# Designing a minibinder against a ToxN/AbiQ family toxin

Target, a bacterial type III toxin-antitoxin system toxin: METKRWNCKEGEERIAPLYLKEEVSMISTEDYALYTIDINYLRYLYSIDKEVYYNPSYKTRIKPFVGIITGIQNNEYFIPLTSAKPKHKKWRNVSSSHFLVYETIRKNIDHIIVNDDIYKKGSKEEEIIHVLSVLDIKKMIPLVQNCYEKIDIENINDKKFQSLLKKELDFCKKHKKKILKKVENFYTTQVKNNTVKFASCNFALLEKAMEDYKKEKE

Starting binder, 65 residues: PPEKAPPGTPEFREQALEGARNALDDDELYRIAYYLQDVGQLELAAEVLRMAKAAERERKRRARR

Computed backbone of the complex, before any changes:
Amino acid sequence: METKRWNCKEGEERIAPLYLKEEVSMISTEDYALYTIDINYLRYLYSIDKEVYYNPSYKTRIKPFVGIITGIQNNEYFIPLTSAKPKHKKWRNVSSSHFLVYETIRKNIDHIIVNDDIYKKGSKEEEIIHVLSVLDIKKMIPLVQNCYEKIDIENINDKKFQSLLKKELDFCKKHKKKILKKVENFYTTQVKNNTVKFASCNFALLEKAMEDYKKEKE
Amino acid sequence: PPEKAPPGTPEFREQALEGARNALDDDELYRIAYYLQDVGQLELAAEVLRMAKAAERERKRRARR
């Protein structure tokens, strides 16, 4: 009995009274958060599509996968935030399939440069971009109810990790409209044109897998 | 839905080269090349990297006009 939580938002906004518009706006603001995904669900999807962002070779086998959740048509999708690596120095900040998640810092004023961190030139001569992670649209996956958990950032004891997540969340909130547009365009291009780009998750295949997983739980 | 071939097979090579031929720009070509490097396909990664560098040079040449 978990099918009724989010079905009416987009279909009703064109005719909604002013009061309802304010209510929807508040809900949208609160819904933008960071999440982790149940490892058993990830393994299941990976068994069907090897492009799912999951590494079965990890020694711990339980590594949190952090990302955002956004709606696409009738489904919710999890979009992972992946670690920044040296190769990302050469990537554009935004493409059809990714966002570099970053903060802008001032040279020689507010930040000690760390050798293993990833830095790029900023738009202004006195600014440096510190790349924190990559929002990887190619690797987004559809969600089943109860297979994700919101991260309680404020109660994280590791202050370095807490600070990272706050910055990543702030970036995603600030760029919400652009992220939604890129995500929807990437999804639509693949599904409508039946064209799965190399190294991308197959959304139609994974949506069928999601539906099969739902039936097993019922 | 088409199944993705395992790395190191002729089918994987063809899928990767088809992806590279259909890439939109040098940025996508670089990402394919680095993905191929990550899965241990070093010779194929070098092939796609050469394509990426050529596309980058062409984009920069057009931007100078």
């Amino acid at each position: 009995m978990e099918t009724k939580r989010w079905n009416c938002k987009e279909g009703e906004e064109r005719i909604a009274p002013l009061y309802l518009k304010e209510e929807v706006s508040m809900i949208s603001t609160e819904d933008y958060a960071l999440y982790t995904i149940d490892i058993n669900y990830l393994r299941y999807l990976y068994s069907i599509d090897k492009e799912v962002y999951y590494n079965p070779s990890y020694k711990t086998r339980i590594k949190p996968f952090v990302g955002i959740i956004t709606g696409i048509q009738n489904n919710e999708y999890f979009i992972p935030l992946t670690s920044a690596k040296p190769k990302h120095k050469k990537w554009r900040n935004v493409s059809s399939s990714h966002f570099l998640v970053y903060e802008t810092i001032r040279k020689n004023i507010d930040h000690i440069i760390v050798n293993d961190d990833i830095y790029k030139k900023g738009s202004k001569e006195e600014e440096i971009i510190h790349v924190l992670s990559v929002l990887d649209i190619k690797k987004m996956i559809p969600l089943v109810q109860n297979c994700y958990e919101k991260i309680d950032i404020e109660n994280i004891n590791d202050k370095k990790f807490q600070s990272l997540l706050k910055k990543e969340l702030d970036f995603c909130k600030k760029h919400k409209k652009k992220i939604l547009k890129k995500v929807e365009n990437f999804y639509t291009t693949q599904v409508k044109n039946n064209t799965v780009k190399f190294a991308s998750c197959n959304f139609a295949l994974l949506e069928k897998a999601m539906e099969d997983y739902k039936k097993e739980k019922e | 839905p088409p199944e993705k071939a395992p790395p190191g097979t002729p089918e994987f090579r063809e899928q990767a080269l088809e992806g590279a031929r259909n890439a939109l720009d040098d940025d996508e070509l670089y990402r394919i090349a680095y993905y191929l490097q990550d899965v241990g396909q070093l010779e194929l990664a070098a092939e796609v990297l050469r394509m990426a560098k050529a596309a980058e040079r062409e984009r920069k040449r057009r931007a100078r006009r």

The site lies mostly on target loops and includes aromatic Trp91 and Phe198, acidic Glu51, and basic Lys87, Lys90 and Arg92. All structures and binding outcomes here are computed predictions, not assay results. Each step mutates the template, meaning the best binder so far.

## The N-terminal loop and helix 2

Step 1 applies Lys4Leu+Gln15Leu+Tyr35Trp to the N-terminal loop, helix 1 and helix 2, respectively. The starting binder has no reliable pose, so the old contacts are unknown. The calculation disfavors the combination. It cannot be placed reliably either, leaving no structural explanation.

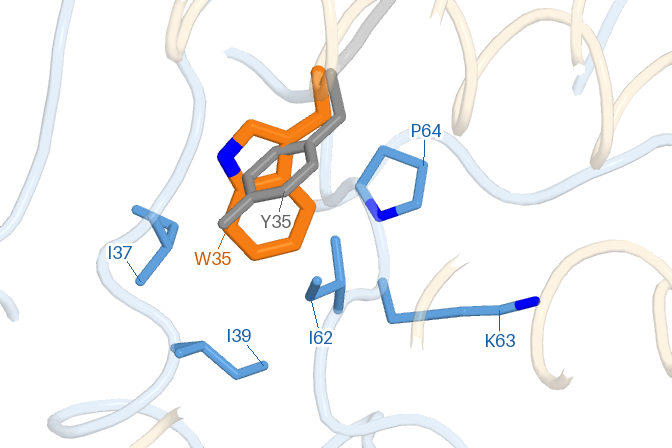
Tyr35Trp near target Ile37, Ile39 and Ile62, with the old binder overlaid on the new pose (old side chain gray, new orange, target blue). Throughout, dashed lines are the polar contacts of just the one model drawn; a bond that most other predictions lack is treated as absent in the text.

Step 2 makes Tyr30Asp in helix 2, again with no old contacts to read. Predicted binding is improved, and the mutation enters the template. A defined pose appears, with Asp30 forming a salt bridge to target Arg92. An acid probably suits this basic stretch.

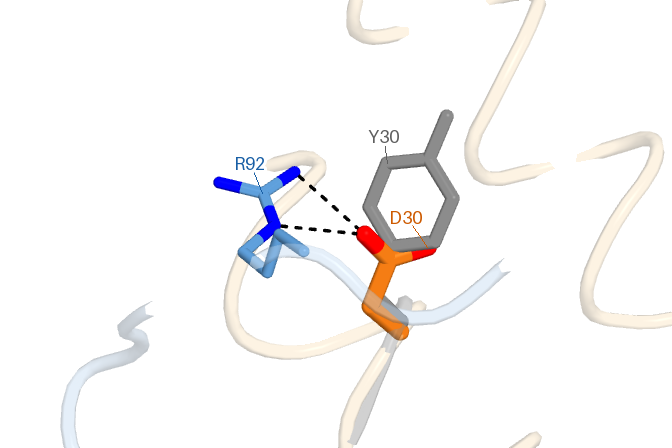
Tyr30Asp beside target Arg92, with the old binder overlaid on the new pose.

Step 3, Lys4Gln, replaces a lysine that lies against target Glu51 and pairs with its charge. The change is computed to be unfavorable. The pose becomes uncertain, suggesting that this template depends on the salt bridge.

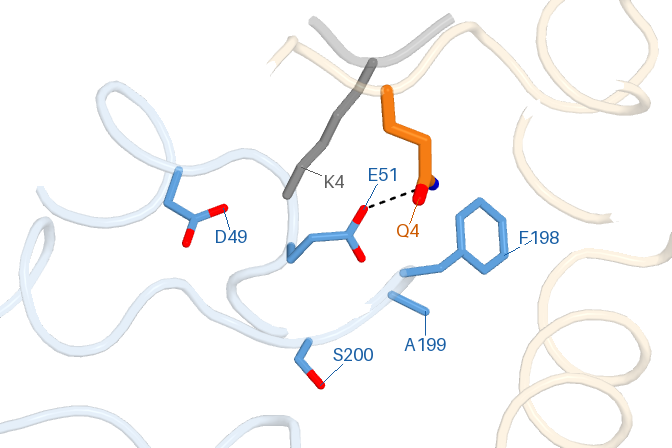
Lys4Gln near target Asp49, Glu51 and Phe198.

Step 4 is Asp27Gln in helix 2. The aspartate forms a salt bridge with target Arg92, touches Ser95 and hydrogen bonds to Ser96. Predicted binding is sharply reduced. No dependable pose remains, perhaps because glutamine lacks the charge and is too long for the same hydrogen bonds.

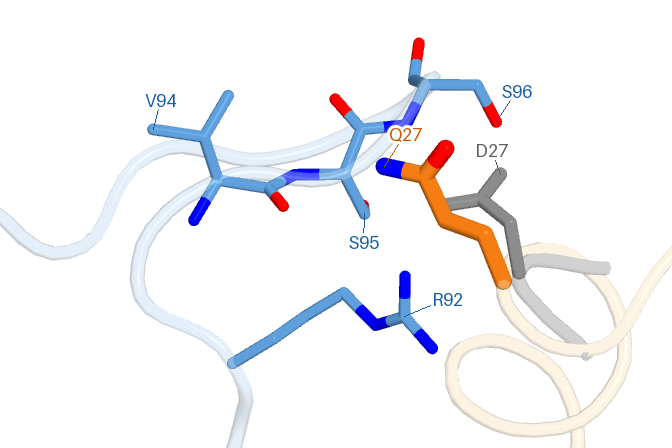
Asp27Gln overlaid on the earlier pose, near target Arg92, Ser95 and Ser96.

## Around target Trp91 and Glu51

Step 5 combines Glu3Met+Asp25His+Arg31Ser. Binder loop residues Glu3 and Asp25 have no consistent contacts, while Arg31 in helix 2 hydrogen bonds to target Ser96 and touches Ser97. The calculation strongly favors the set, which becomes the template.

The binder shifts: His25 rests on target Arg92 and Ser31 on Trp91, while Met3 finds no regular partner. Binder Asp27 gains contacts with target Trp91 and the Arg92 backbone, and binder Glu28 takes over Asp26's salt bridge to that arginine. The small serine may let helix 2 approach the tryptophan, but no mutation can be credited individually.

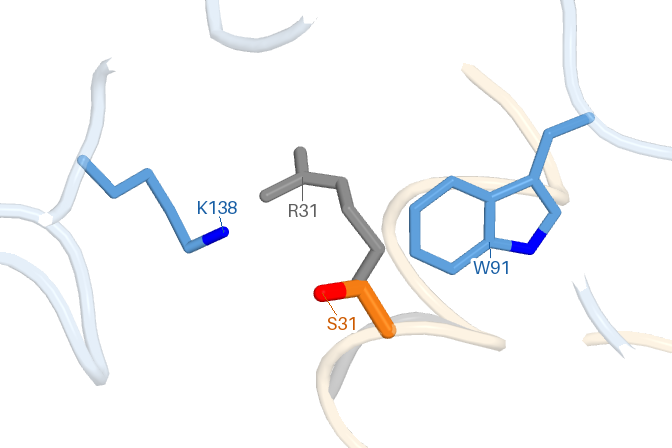
Arg31Ser near target Trp91 and Lys138, with the old binder overlaid on the new pose.

Step 6 returns to Lys4Gln. The lysine still touches target Glu51, but its salt bridge is now with Asp49. The mutation is predicted to stabilize the complex and is carried forward. Gln4 hydrogen bonds to target Glu51 and the Ala199 backbone and lies against Phe198. The reversal from step 3 probably reflects the shifted pose, in which an amide can link both target loops.

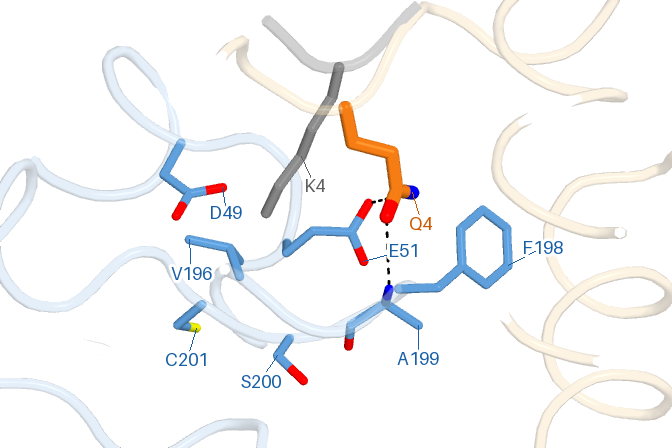
Lys4Gln among target Asp49, Glu51, Phe198 and Ala199.

## The target's Lys87 and Lys90 patch

Step 7 introduces Asp30Pro+Tyr34Phe+Glu56Asp. Asp30 now touches and hydrogen bonds to target Trp91, Tyr34 in helix 2 leans on target Lys87, and Glu56 in helix 3 pairs with target Lys90. The trio is computed to be highly unfavorable. Phe34 contacts target Lys87 and Trp91, but Pro30 only grazes the surface and the shorter Asp56 loses the salt bridge. Lost polar contacts and proline strain in a helix could both contribute.

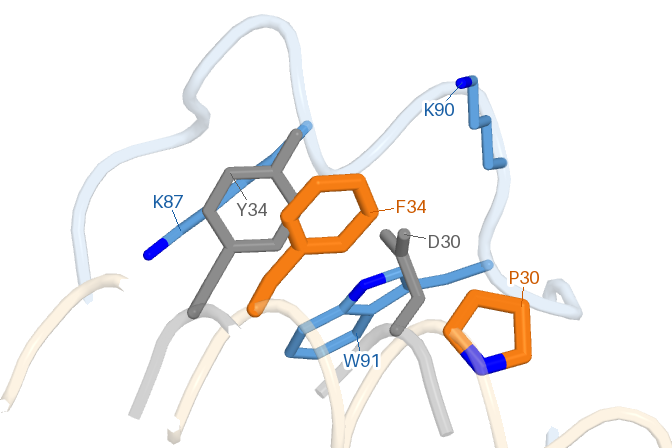
Tyr34Phe and Asp30Pro near target Lys87, Lys90 and Trp91.

Step 8, Tyr34Lys, changes only the ring resting on target Lys87. Predicted binding is greatly reduced, and the binder has no clear placement. Repulsion between the lysines is a plausible cause.

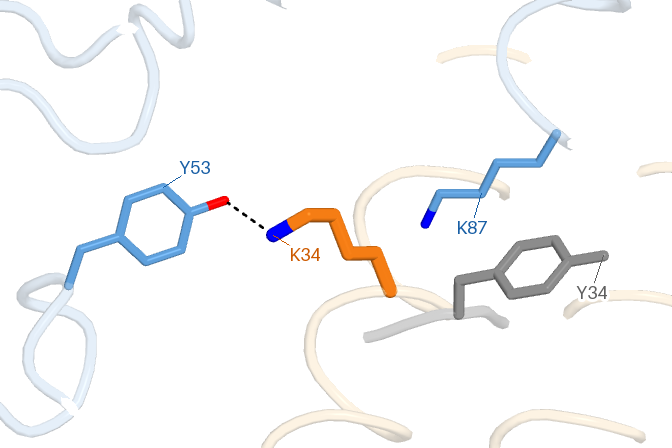
Tyr34Lys near target Tyr53 and Lys87.

## The target's Phe198 loop

Step 9 makes Ala16Glu in helix 1, where alanine sits against target Phe198. The calculation strongly disfavors it and yields no trustworthy pose. A larger, charged side chain probably cannot fit where a methyl group meets the ring.

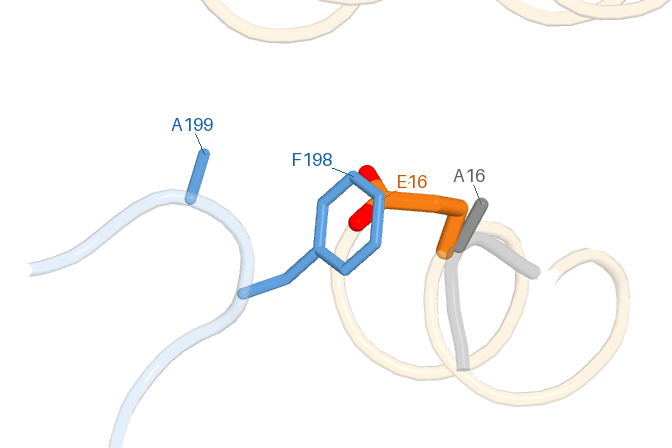
Ala16Glu overlaid on the earlier pose, beside target Phe198 and Ala199.

In step 10, Tyr35Phe removes the hydroxyl from a tyrosine that hydrogen bonds to target Glu51 and contacts Phe198 and Ala199. This is predicted to destabilize the complex substantially. Phe35 retains the latter contacts and reaches target Lys138, but loses Glu51 as the binder shifts. The hydroxyl appears to help set the pose.

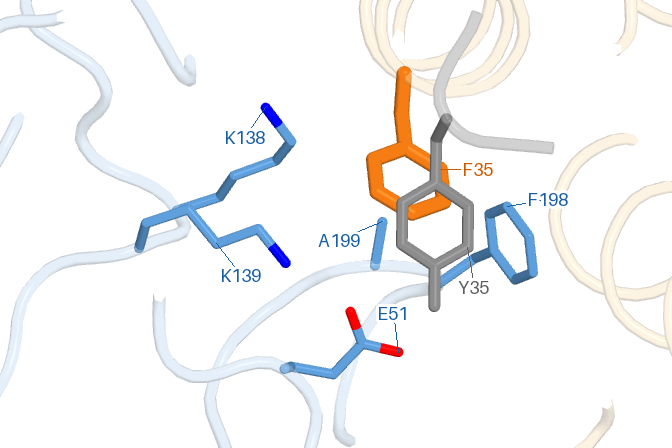
Tyr35Phe among target Glu51, Lys138, Phe198 and Ala199.

Step 11 is Met3Tyr+Gln4Ile+Tyr34Glu. In this template Met3 touches target Leu205, Gln4 links target Glu51 to the Phe198 loop, and Tyr34 meets target Lys87. Predicted binding is essentially unchanged, so the template stays.

Tyr3 merely brushes target Asn202, and Ile4 still touches Phe198 but loses glutamine's hydrogen bonds. Meanwhile, Glu34 forms salt bridges with target Lys85 and Lys87, and the binder's N-terminal backbone gains hydrogen bonds. Gains and losses may cancel.

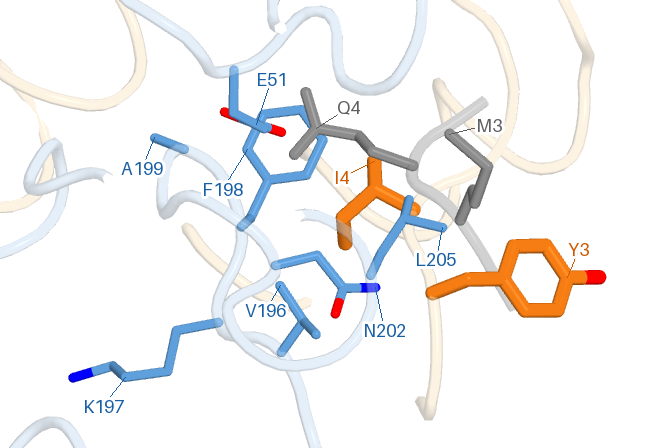
Gln4Ile and Met3Tyr near target Glu51, Phe198, Asn202 and Leu205.

## The helix 2 face and its flanking contacts

Step 12, Asp30Val, replaces the acid hydrogen bonded to target Trp91. The calculation disfavors it by a wide margin. Val30 makes no lasting contact, and binder Glu56 loses its salt bridge to target Lys90. As with proline, the missing hydrogen bond acceptor is a likely factor.

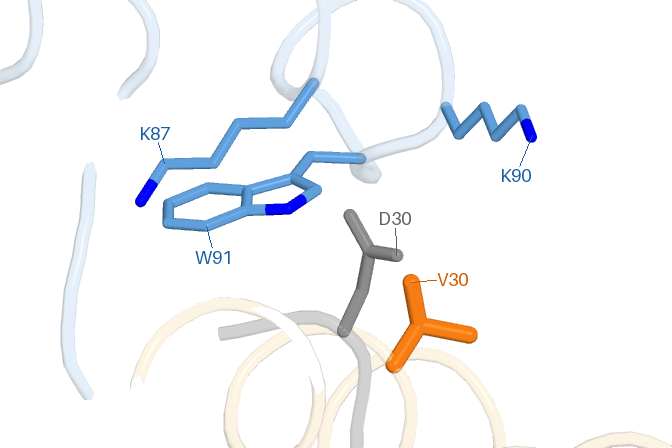
Asp30Val near target Lys87, Lys90 and Trp91.

Step 13 applies Phe12Met+Asp30Gly+Tyr34Arg to residues touching target Phe198, Trp91 and Lys87, respectively. Predicted binding is much reduced, with no settled pose. Losing Asp30 and making position 34 positive echo steps 12 and 8, though the effects cannot be separated here.

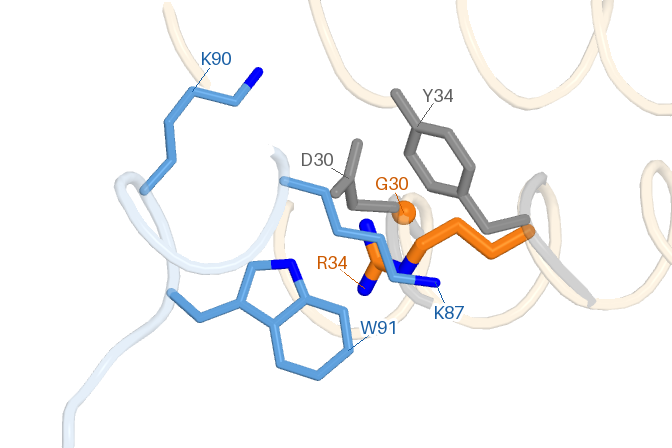
Tyr34Arg and Asp30Gly overlaid on the earlier pose, near target Lys87, Lys90 and Trp91.

Step 14, Tyr35Trp, enlarges the ring that spans target Glu51, Phe198 and Ala199. It is computed to be very unfavorable. Like phenylalanine, tryptophan touches target Lys138, Phe198 and Ala199 in a shifted pose without bonding to Glu51. Aromatic packing alone seems insufficient.

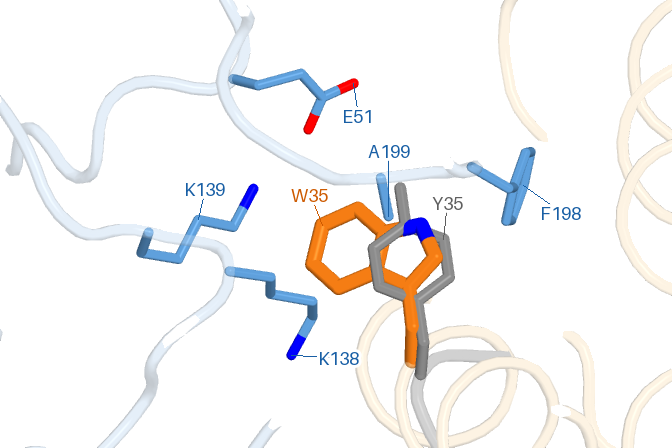
Tyr35Trp near target Glu51, Lys138 and Phe198, with the old binder overlaid on the new pose.

Step 15 combines Pro1Lys+Tyr34Lys+Glu56Asp. Pro1 lies against target Asn194 and Val196, while Tyr34 and Glu56 engage target Lys87 and Lys90. The set is predicted to destabilize the complex severely, and no reliable pose emerges. Tyr34Lys did this alone, so the role of the other mutations remains open.

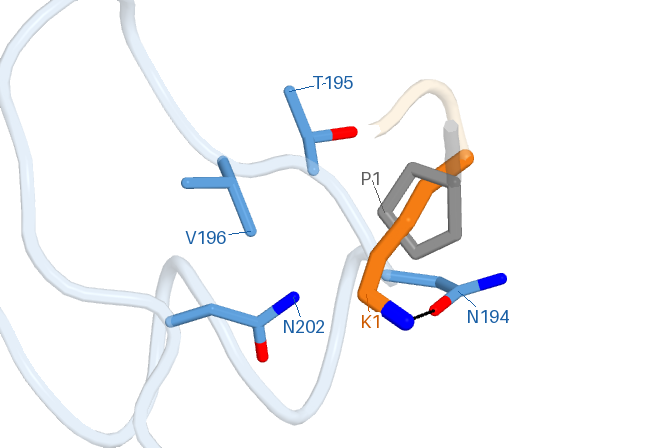
Pro1Lys near target Asn194, Thr195 and Val196.

## The whole interface

The best design is the template from step 6, carrying Glu3Met+Lys4Gln+Asp25His+Tyr30Asp+Arg31Ser. Its predicted binding is greatly improved over the start, and its interface is modelled with confidence.

Final sequence: PPMQAPPGTPEFREQALEGARNALHDDELDSIAYYLQDVGQLELAAEVLRMAKAAERERKRRARR

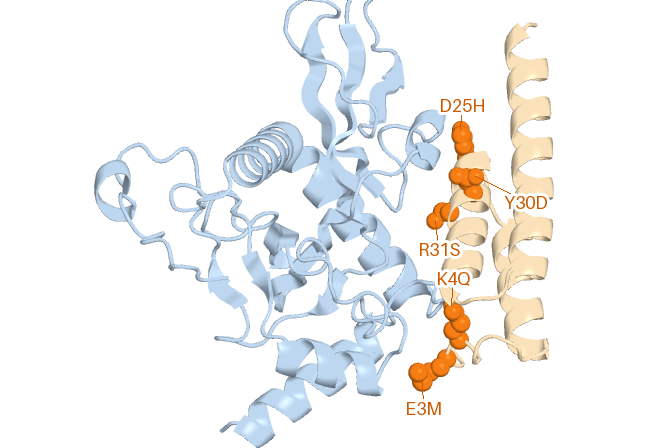
The final complex, with the target pale blue, the binder pale orange and side chains that differ from the start as orange spheres.

The predictions favor an acidic helix 2 facing target Trp91 and Arg92. Single mutations support aspartate at binder positions 27 and 30. Binder His25, Glu28 and a small Ser31 complete that patch, and Glu56 reaches target Lys90, though none of these was tested alone.

Around target Phe198, the predictions favor a largely nonpolar cradle of binder Phe12, Gln15, Ala16, Ile32 and Leu36. At its edge, binder Tyr35 and, in this pose, Gln4 combine packing with hydrogen bonds to target Glu51. The calculations argue against removing the acid at binder position 27 or 30, placing glutamate at 16, adding positive charge at 34, or exchanging Tyr35 for a ring without its hydroxyl.